# Mutating a minibinder against ribosomal protein S12

The surface covered by this binder is mostly helical, a patch of leucines and alanines with charged side chains around it. It belongs to 40S ribosomal protein S12 from Strombidinopsis acuminata, a component of the small ribosomal subunit.

Target sequence: MADEDDEVEVAAPVEEEEVTDLMGAVKKVLKHALMVDGAIRGLHEVAKYVDAGKAQVVFLAESCNEPAYKKLVQALCLEKNVPLIDVPDNKSLGEWAGLCKIDKDGLPRKVVGASCVCVTDFGEEGQAYEYMMNYLGKS

Starting binder, 65 residues: DEEEIFEVLLENFPDDPRLAVKILRAFLKQNGSLSINSPQFRRFVRFFWERFGMTIEEIIEILQR

Co-folded model of the target and the binder:
Amino acid sequence: MADEDDEVEVAAPVEEEEVTDLMGAVKKVLKHALMVDGAIRGLHEVAKYVDAGKAQVVFLAESCNEPAYKKLVQALCLEKNVPLIDVPDNKSLGEWAGLCKIDKDGLPRKVVGASCVCVTDFGEEGQAYEYMMNYLGKS
Amino acid sequence: DEEEIFEVLLENFPDDPRLAVKILRAFLKQNGSLSINSPQFRRFVRFFWERFGMTIEEIIEILQR
């Protein structure tokens, strides 16, 4: 009768919502990378870090009125063996990579889209990082 | 389309032509056009010479690595 087994611990890590899809994982991975200045933005800078062997993953926006842009990024990543993940929208990618200002009304101003972002330092490697790495086939 | 490739390179690498040539090399490797006798290869060499001001020797050095 006095059964007080407190195998409760389901709720210990409350702050972190578990990601359930790739774009949610990418967003959190970029959030953590920003905290350690590990997010690199723009084709020129991304290409520099990929060429130097410092890029761990590249995100490419499907802002697809420039197929040549996409082909160039894809070719560079393939040559340097860097994983590439497509992100649907360049404004979302820019926002997730920290390229926006928020006015005092809470509305985004000066949102700058990003077509290409890479990560050089993931910072904290939590559940979102593991989700993304599992997607890429890198447990 | 070659003209779209040229436009992307000019827009994104105006002050870093050597990196632009490296990216083009990666593109040519993936698309099977890295033959030095290819008309496409020669058009890209001319592009870097005329628009980026690189010497022919510099361009070929990078493309043949």

The binder's first helix lies against target A68, Y69 and L72, and the loop after it meets target L43, H44 and A47. Its second helix runs from target K48 and D51 across L72 to A75, L78 and E79.

All structures and binding outcomes here are computed, and none is measured. Each variant is built on the incumbent, the best design so far, and compared with it. Mutations always refer to the binder.

## E11R

Binder E11, on the first helix, sits close to another negative charge, target E66. Once E11R is made, the binder is predicted to grip the target more tightly than the starting design does.

R11 forms a salt bridge with E66. The gain could come from the new attraction, the removal of repulsion, or both, and this comparison cannot separate them. E11R is carried forward.

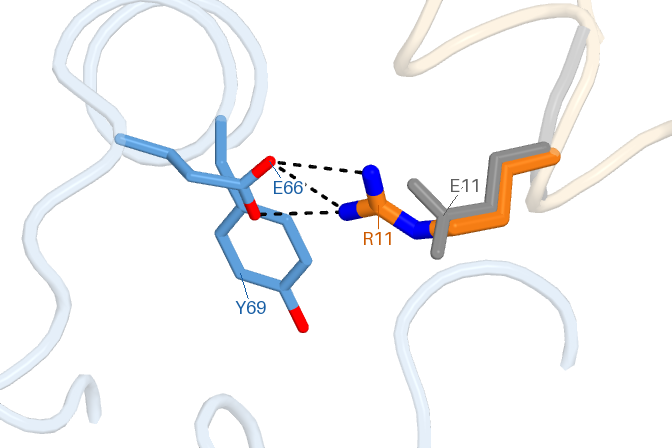
E11R is shown with target E66 and Y69, with the old side chain gray, the new one orange and target residues blue. In every panel, a dashed line is a polar contact in that particular model; a bond that most other predictions lack is treated as absent in the text.

## D1P + K22L

Binder D1, at the start of the chain, makes no lasting contact, while K22 on the second helix forms a salt bridge with target D51. This variant's predicted binding is on par with the incumbent's.

P1 also stays off the target, and L22 only grazes D51. The salt bridge seems dispensable here, unless the proline masks its loss. The incumbent stays.

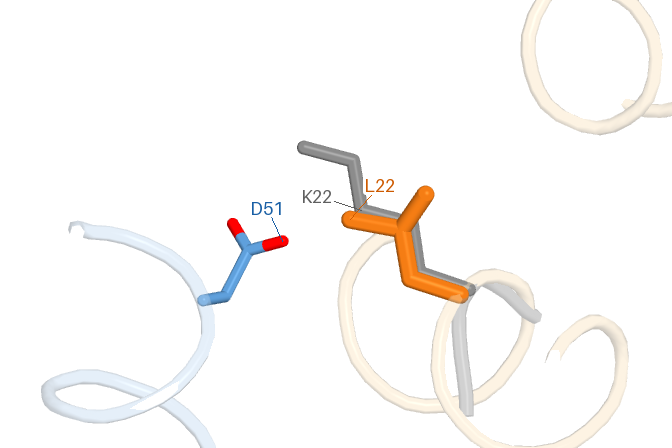
K22L is shown with target D51.

## L9A

Binder L9, on the first helix, rests against target L72. With L9A in place, predicted binding is weaker than the incumbent's.

Alanine hardly reaches L72. Two contacts on the binder's second helix also disappear: F27 with L72, and the R25 salt bridge to target E79. The leucine's bulk probably helps seat both helices, a reminder that a mutation can act beyond its own position. L9 is retained.

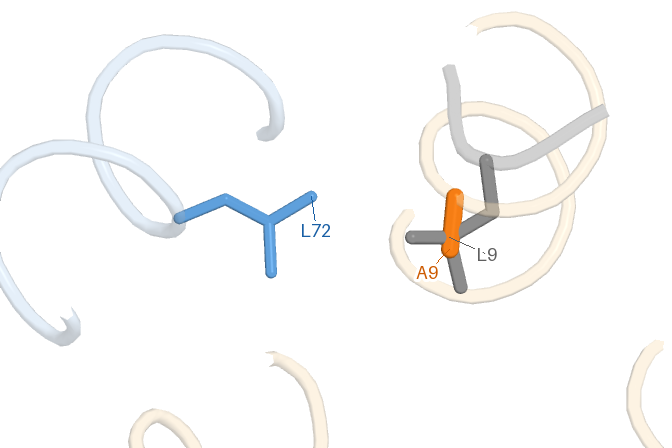
L9A is shown with target L72.

## L19D

Binder L19, on the second helix, lies against target A47, K48 and D51. When L19D is modeled, the complex is greatly destabilized.

The variant has no reliable placement on the target, so its contacts cannot be read. A plausible cause is that aspartate brings a negative charge close to D51, outweighing any attraction to K48. The mutation is dropped.

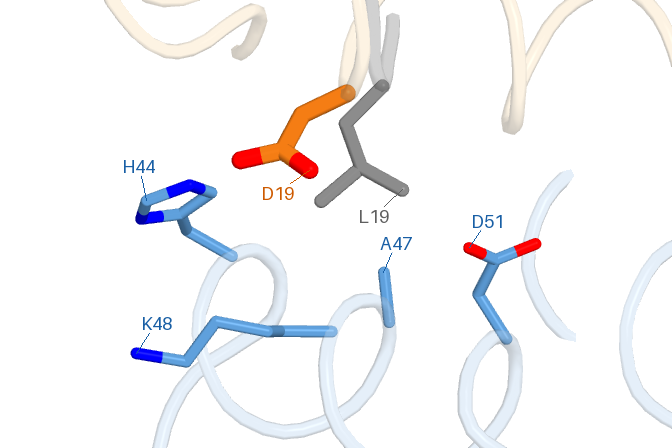
L19D, laid onto the earlier design's pose, is shown with target H44, A47, K48 and D51.

## L19N

The same binder leucine, beside target A47, K48 and D51, now becomes asparagine. L19N makes essentially no difference to predicted binding.

N19 just brushes K48 and D51. Nearby, binder I23 trades target A47 for L43, and binder L9 loses contact with target L72. Asparagine resembles aspartate in size but is neutral, so the pair suggests that charge, more than the loss of leucine, is what hurts L19D. The incumbent keeps L19.

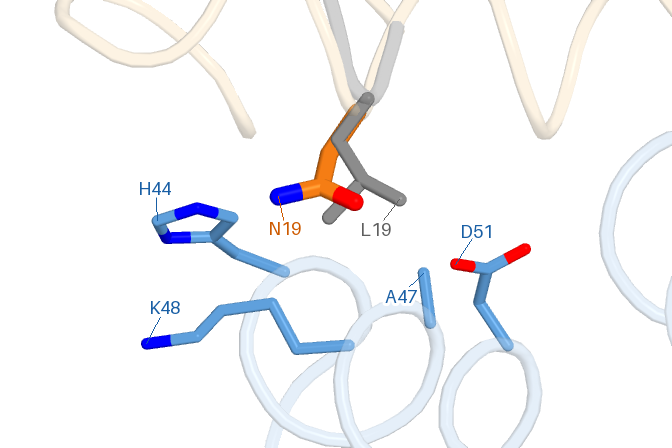
L19N is shown with target H44, A47, K48 and D51.

## E2Y + I23V

Binder E2 has no regular partner on the target. I23, on the second helix, touches target A47, L72 and L76. Compared with the incumbent, this variant ranks higher for predicted binding.

Y2 remains out of contact, and V23 keeps only L72. Valine is still branched and nonpolar, and its smaller size may let the helix settle more comfortably. The contacts do not establish this, however, and neither mutation can be credited alone. Both are carried forward.

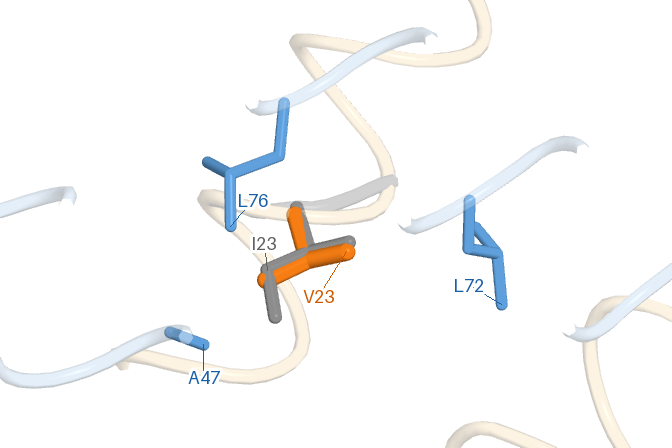
I23V is shown with target A47, L72 and L76.

## D1F + A26S

Binder D1 grazes target K71 in the current incumbent, and A26, on the second helix, nestles against target A75, L76 and E79. Once D1F + A26S is made, the binder is expected to grip far more loosely.

F1 finds no stable contact. S26 still meets L76 and E79 and gains a hydrogen bond to E79, but it loses A75. A hydroxyl in a snug, largely nonpolar site may cost more in lost hydration than one hydrogen bond repays, although D1F could also contribute. Neither is kept.

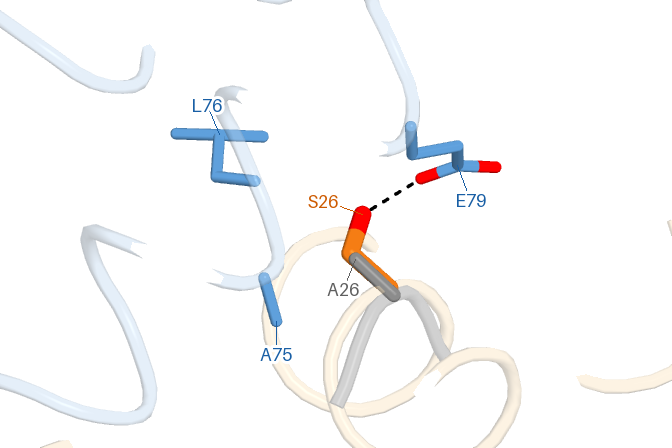
A26S is shown with target A75, L76 and E79.

## I5E

Binder I5, on the first helix, sits against target A68 and L72. Predicted binding for the I5E variant is much weaker than the incumbent's.

No trustworthy bound arrangement emerges. The likely reason is that alanine and leucine offer nothing to compensate a carboxylate stripped of water. Because this is a single mutation, the loss can be assigned to position 5, and isoleucine stays.

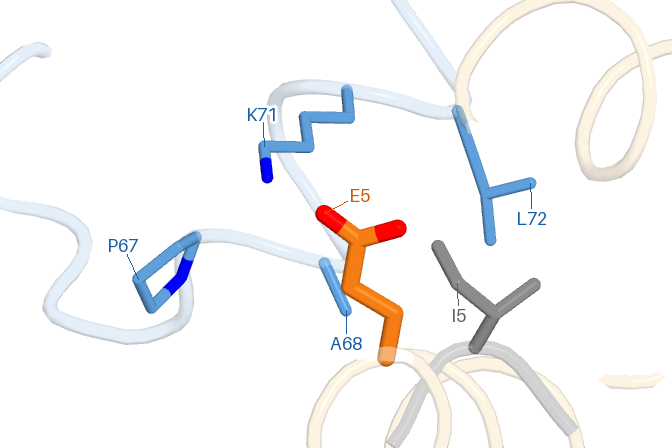
I5E, laid onto the earlier design's pose, is shown with target P67, A68, K71 and L72.

## R11D

Binder R11 forms a salt bridge with target E66. With R11D in place, predicted binding is about the same as the incumbent's.

D11 makes no persistent contact, so the bridge is lost at no evident cost. This changes how E11R reads: its gain may come mainly from removing a glutamate that reaches toward E66, while the shorter aspartate stays clear despite having the same charge. The incumbent keeps R11.

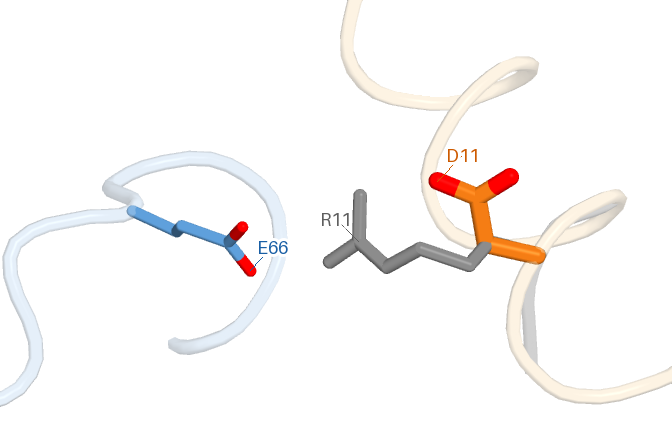
R11D is shown with target E66.

## K22R + W49H

Binder K22 pairs with target D51, and W49, on the third helix, lies away from the interface. When these mutations are modeled, the stability of the complex is essentially unaffected.

R22 preserves the salt bridge and also leans against D51, while H49 stays out of contact. Exchanging one long, positive side chain for another probably leaves the interaction much as it was. The variant is not adopted.

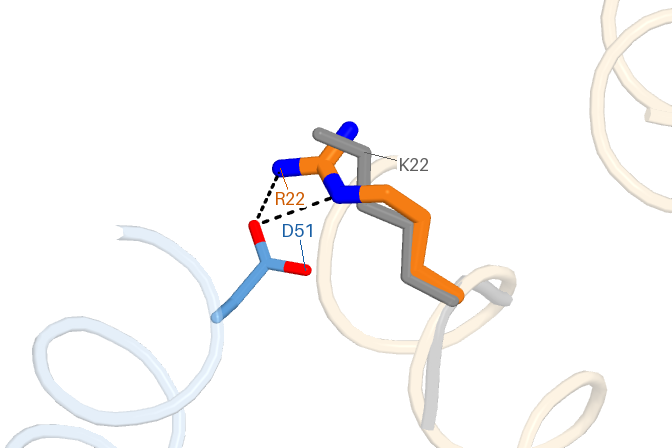
K22R is shown with target D51.

## F13M + K22N

Binder F13, in the loop after the first helix, covers target L43, H44 and A47, and K22 bridges to target D51. Together the mutations make predicted binding far weaker.

The variant cannot be placed with confidence. Since leucine at position 22 appears to be tolerated, suspicion falls on F13M, as flexible methionine may not replace a broad, rigid ring. Asparagine also favors helices less than lysine does, so the blame may be shared. Both mutations are discarded.

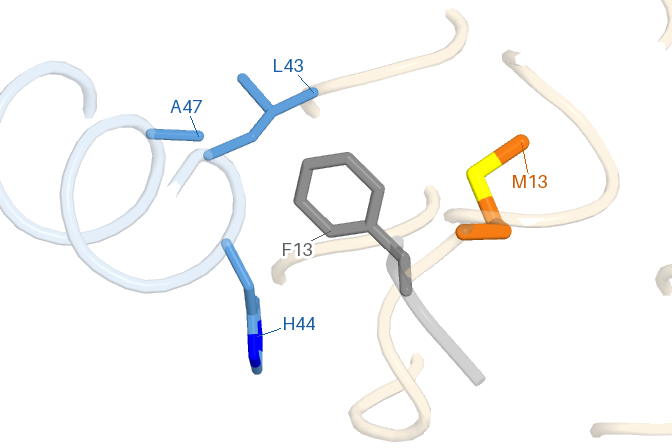
F13M, laid onto the earlier design's pose, is shown with target L43, H44 and A47.

## L19A + K22A

Binder L19 contacts target A47, K48 and D51, and K22, one helical turn along, pairs with D51. Against the incumbent, this variant ranks lower for predicted binding.

A19 only skims target H44, and A22 makes glancing contact with D51 and E79. Each position has accepted a substitution in another variant, but shortening both may leave too little of the binder against this edge of the site. The incumbent stands.

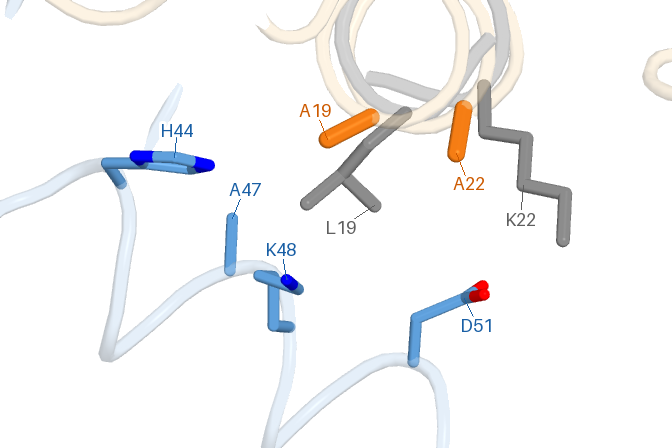
L19A and K22A are shown with target H44, A47, K48 and D51.

## E4A + I59V

Binder E4, on the first helix, lightly touches target A68, and I59, on the fourth, has no sustained contact. Once E4A + I59V is made, the binder is predicted to hold the target more tightly.

A4 touches A68 just as lightly and V59 remains off the interface, so the contacts do not explain the gain. Alanine might stabilize the helix or remove an awkward charge, but the two mutations are not tested separately. Both join the incumbent.

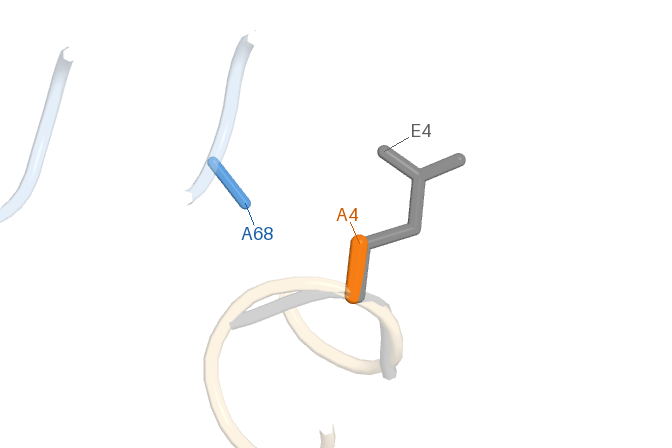
E4A is shown with target A68.

## I5E + R42K

Binder I5 rests on target A68 and L72, while R42, on the third helix, has no consistent target contact. This variant's computed binding is far weaker than the incumbent's.

Its position on the target is uncertain. I5E alone has the same effect on an earlier incumbent, so the charge at position 5 is probably sufficient, and little can be learned about R42K. Neither is retained.

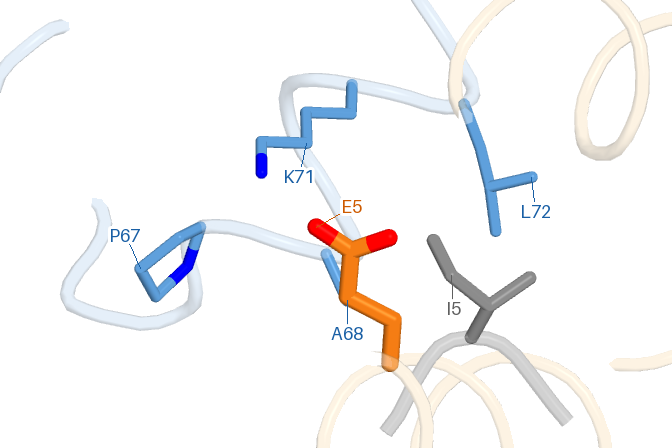
I5E, from I5E + R42K, is laid onto the earlier design's pose with target P67, A68, K71 and L72.

## I5E + F27V

Binder I5 meets target A68 and L72 from the first helix, and F27 meets target K71 and L72 from the second. With both mutations in place, predicted binding is much weaker.

Again there is no dependable model of the complex. Valine would cover less of L72 than phenylalanine does, but I5E could account for the whole loss, leaving the importance of F27 unresolved. The incumbent is unchanged.

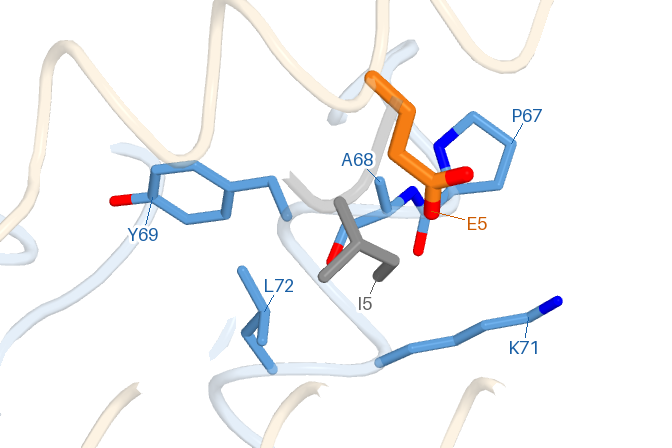
I5E, from I5E + F27V, is laid onto the earlier design's pose with target P67, A68, Y69, K71 and L72.

## K22L + A26Q

Binder K22 pairs with target D51, and A26 fits against target A75, L76 and E79. When this variant is modeled, the complex is severely destabilized.

No convincing binding geometry is found. K22L appears harmless alongside D1P, which points toward A26Q. Glutamine is larger and more polar than alanine, and the result agrees with the A26S variant in suggesting a small nonpolar site, though neither tests position 26 alone. The variant is set aside.

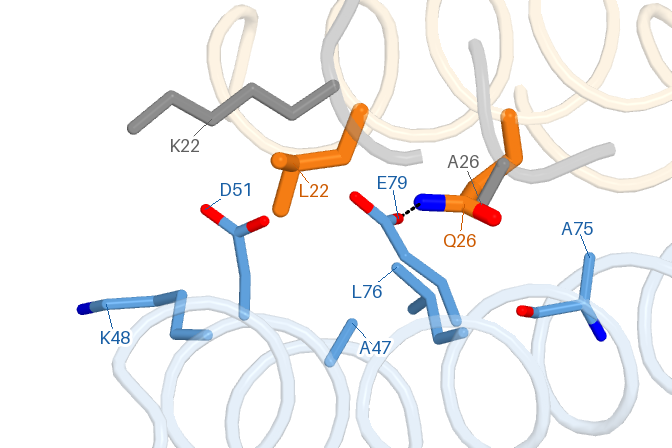
A26Q and K22L, laid onto the earlier design's pose, are shown with target A47, K48, D51, A75, L76 and E79.

## The final design

The best design carries E2Y + E4A + E11R + I23V + I59V. Its predicted binding is far stronger than the starting design's, and its interface is modeled with confidence.

Final sequence: DYEAIFEVLLRNFPDDPRLAVKVLRAFLKQNGSLSINSPQFRRFVRFFWERFGMTIEEVIEILQR

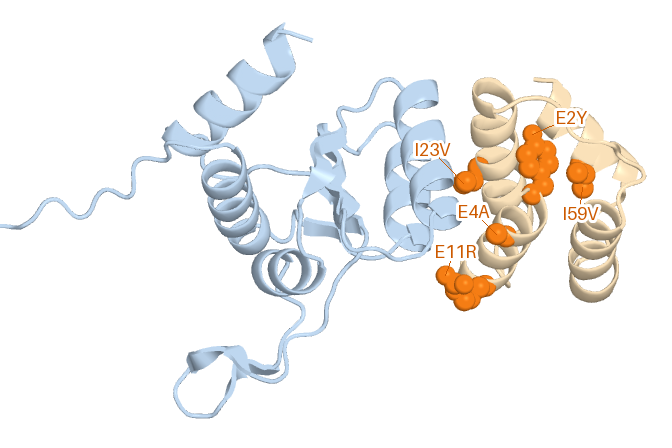
The final complex is shown with the target pale blue, the binder pale orange and the side chains that differ from the start as orange spheres.

## What this target wants from a binder

The predictions favor nonpolar coverage of target L72, supplied by binder I5, V8, L9, V23 and F27. The clearest evidence supports an uncharged, hydrophobic residue at position 5 and leucine's bulk at position 9. More tentatively, they favor an aromatic ring at position 13, over target L43, H44 and A47, and alanine at position 26, against target A75, L76 and E79.

Around the rim, avoiding repulsion seems to matter more than adding salt bridges. Binder position 11 accepts arginine or aspartate, and position 19 accepts leucine or asparagine. Position 22 appears to tolerate lysine, arginine or leucine. Binder D16 hydrogen-bonds to target H44, and R25 and K29 pair with target E79, but no variant mutates them.

The predictions argue against glutamate at position 5 or 11, aspartate at 19 and alanine at 9. With less certainty, they also disfavor polar side chains at 26 and shortening 19 and 22 together.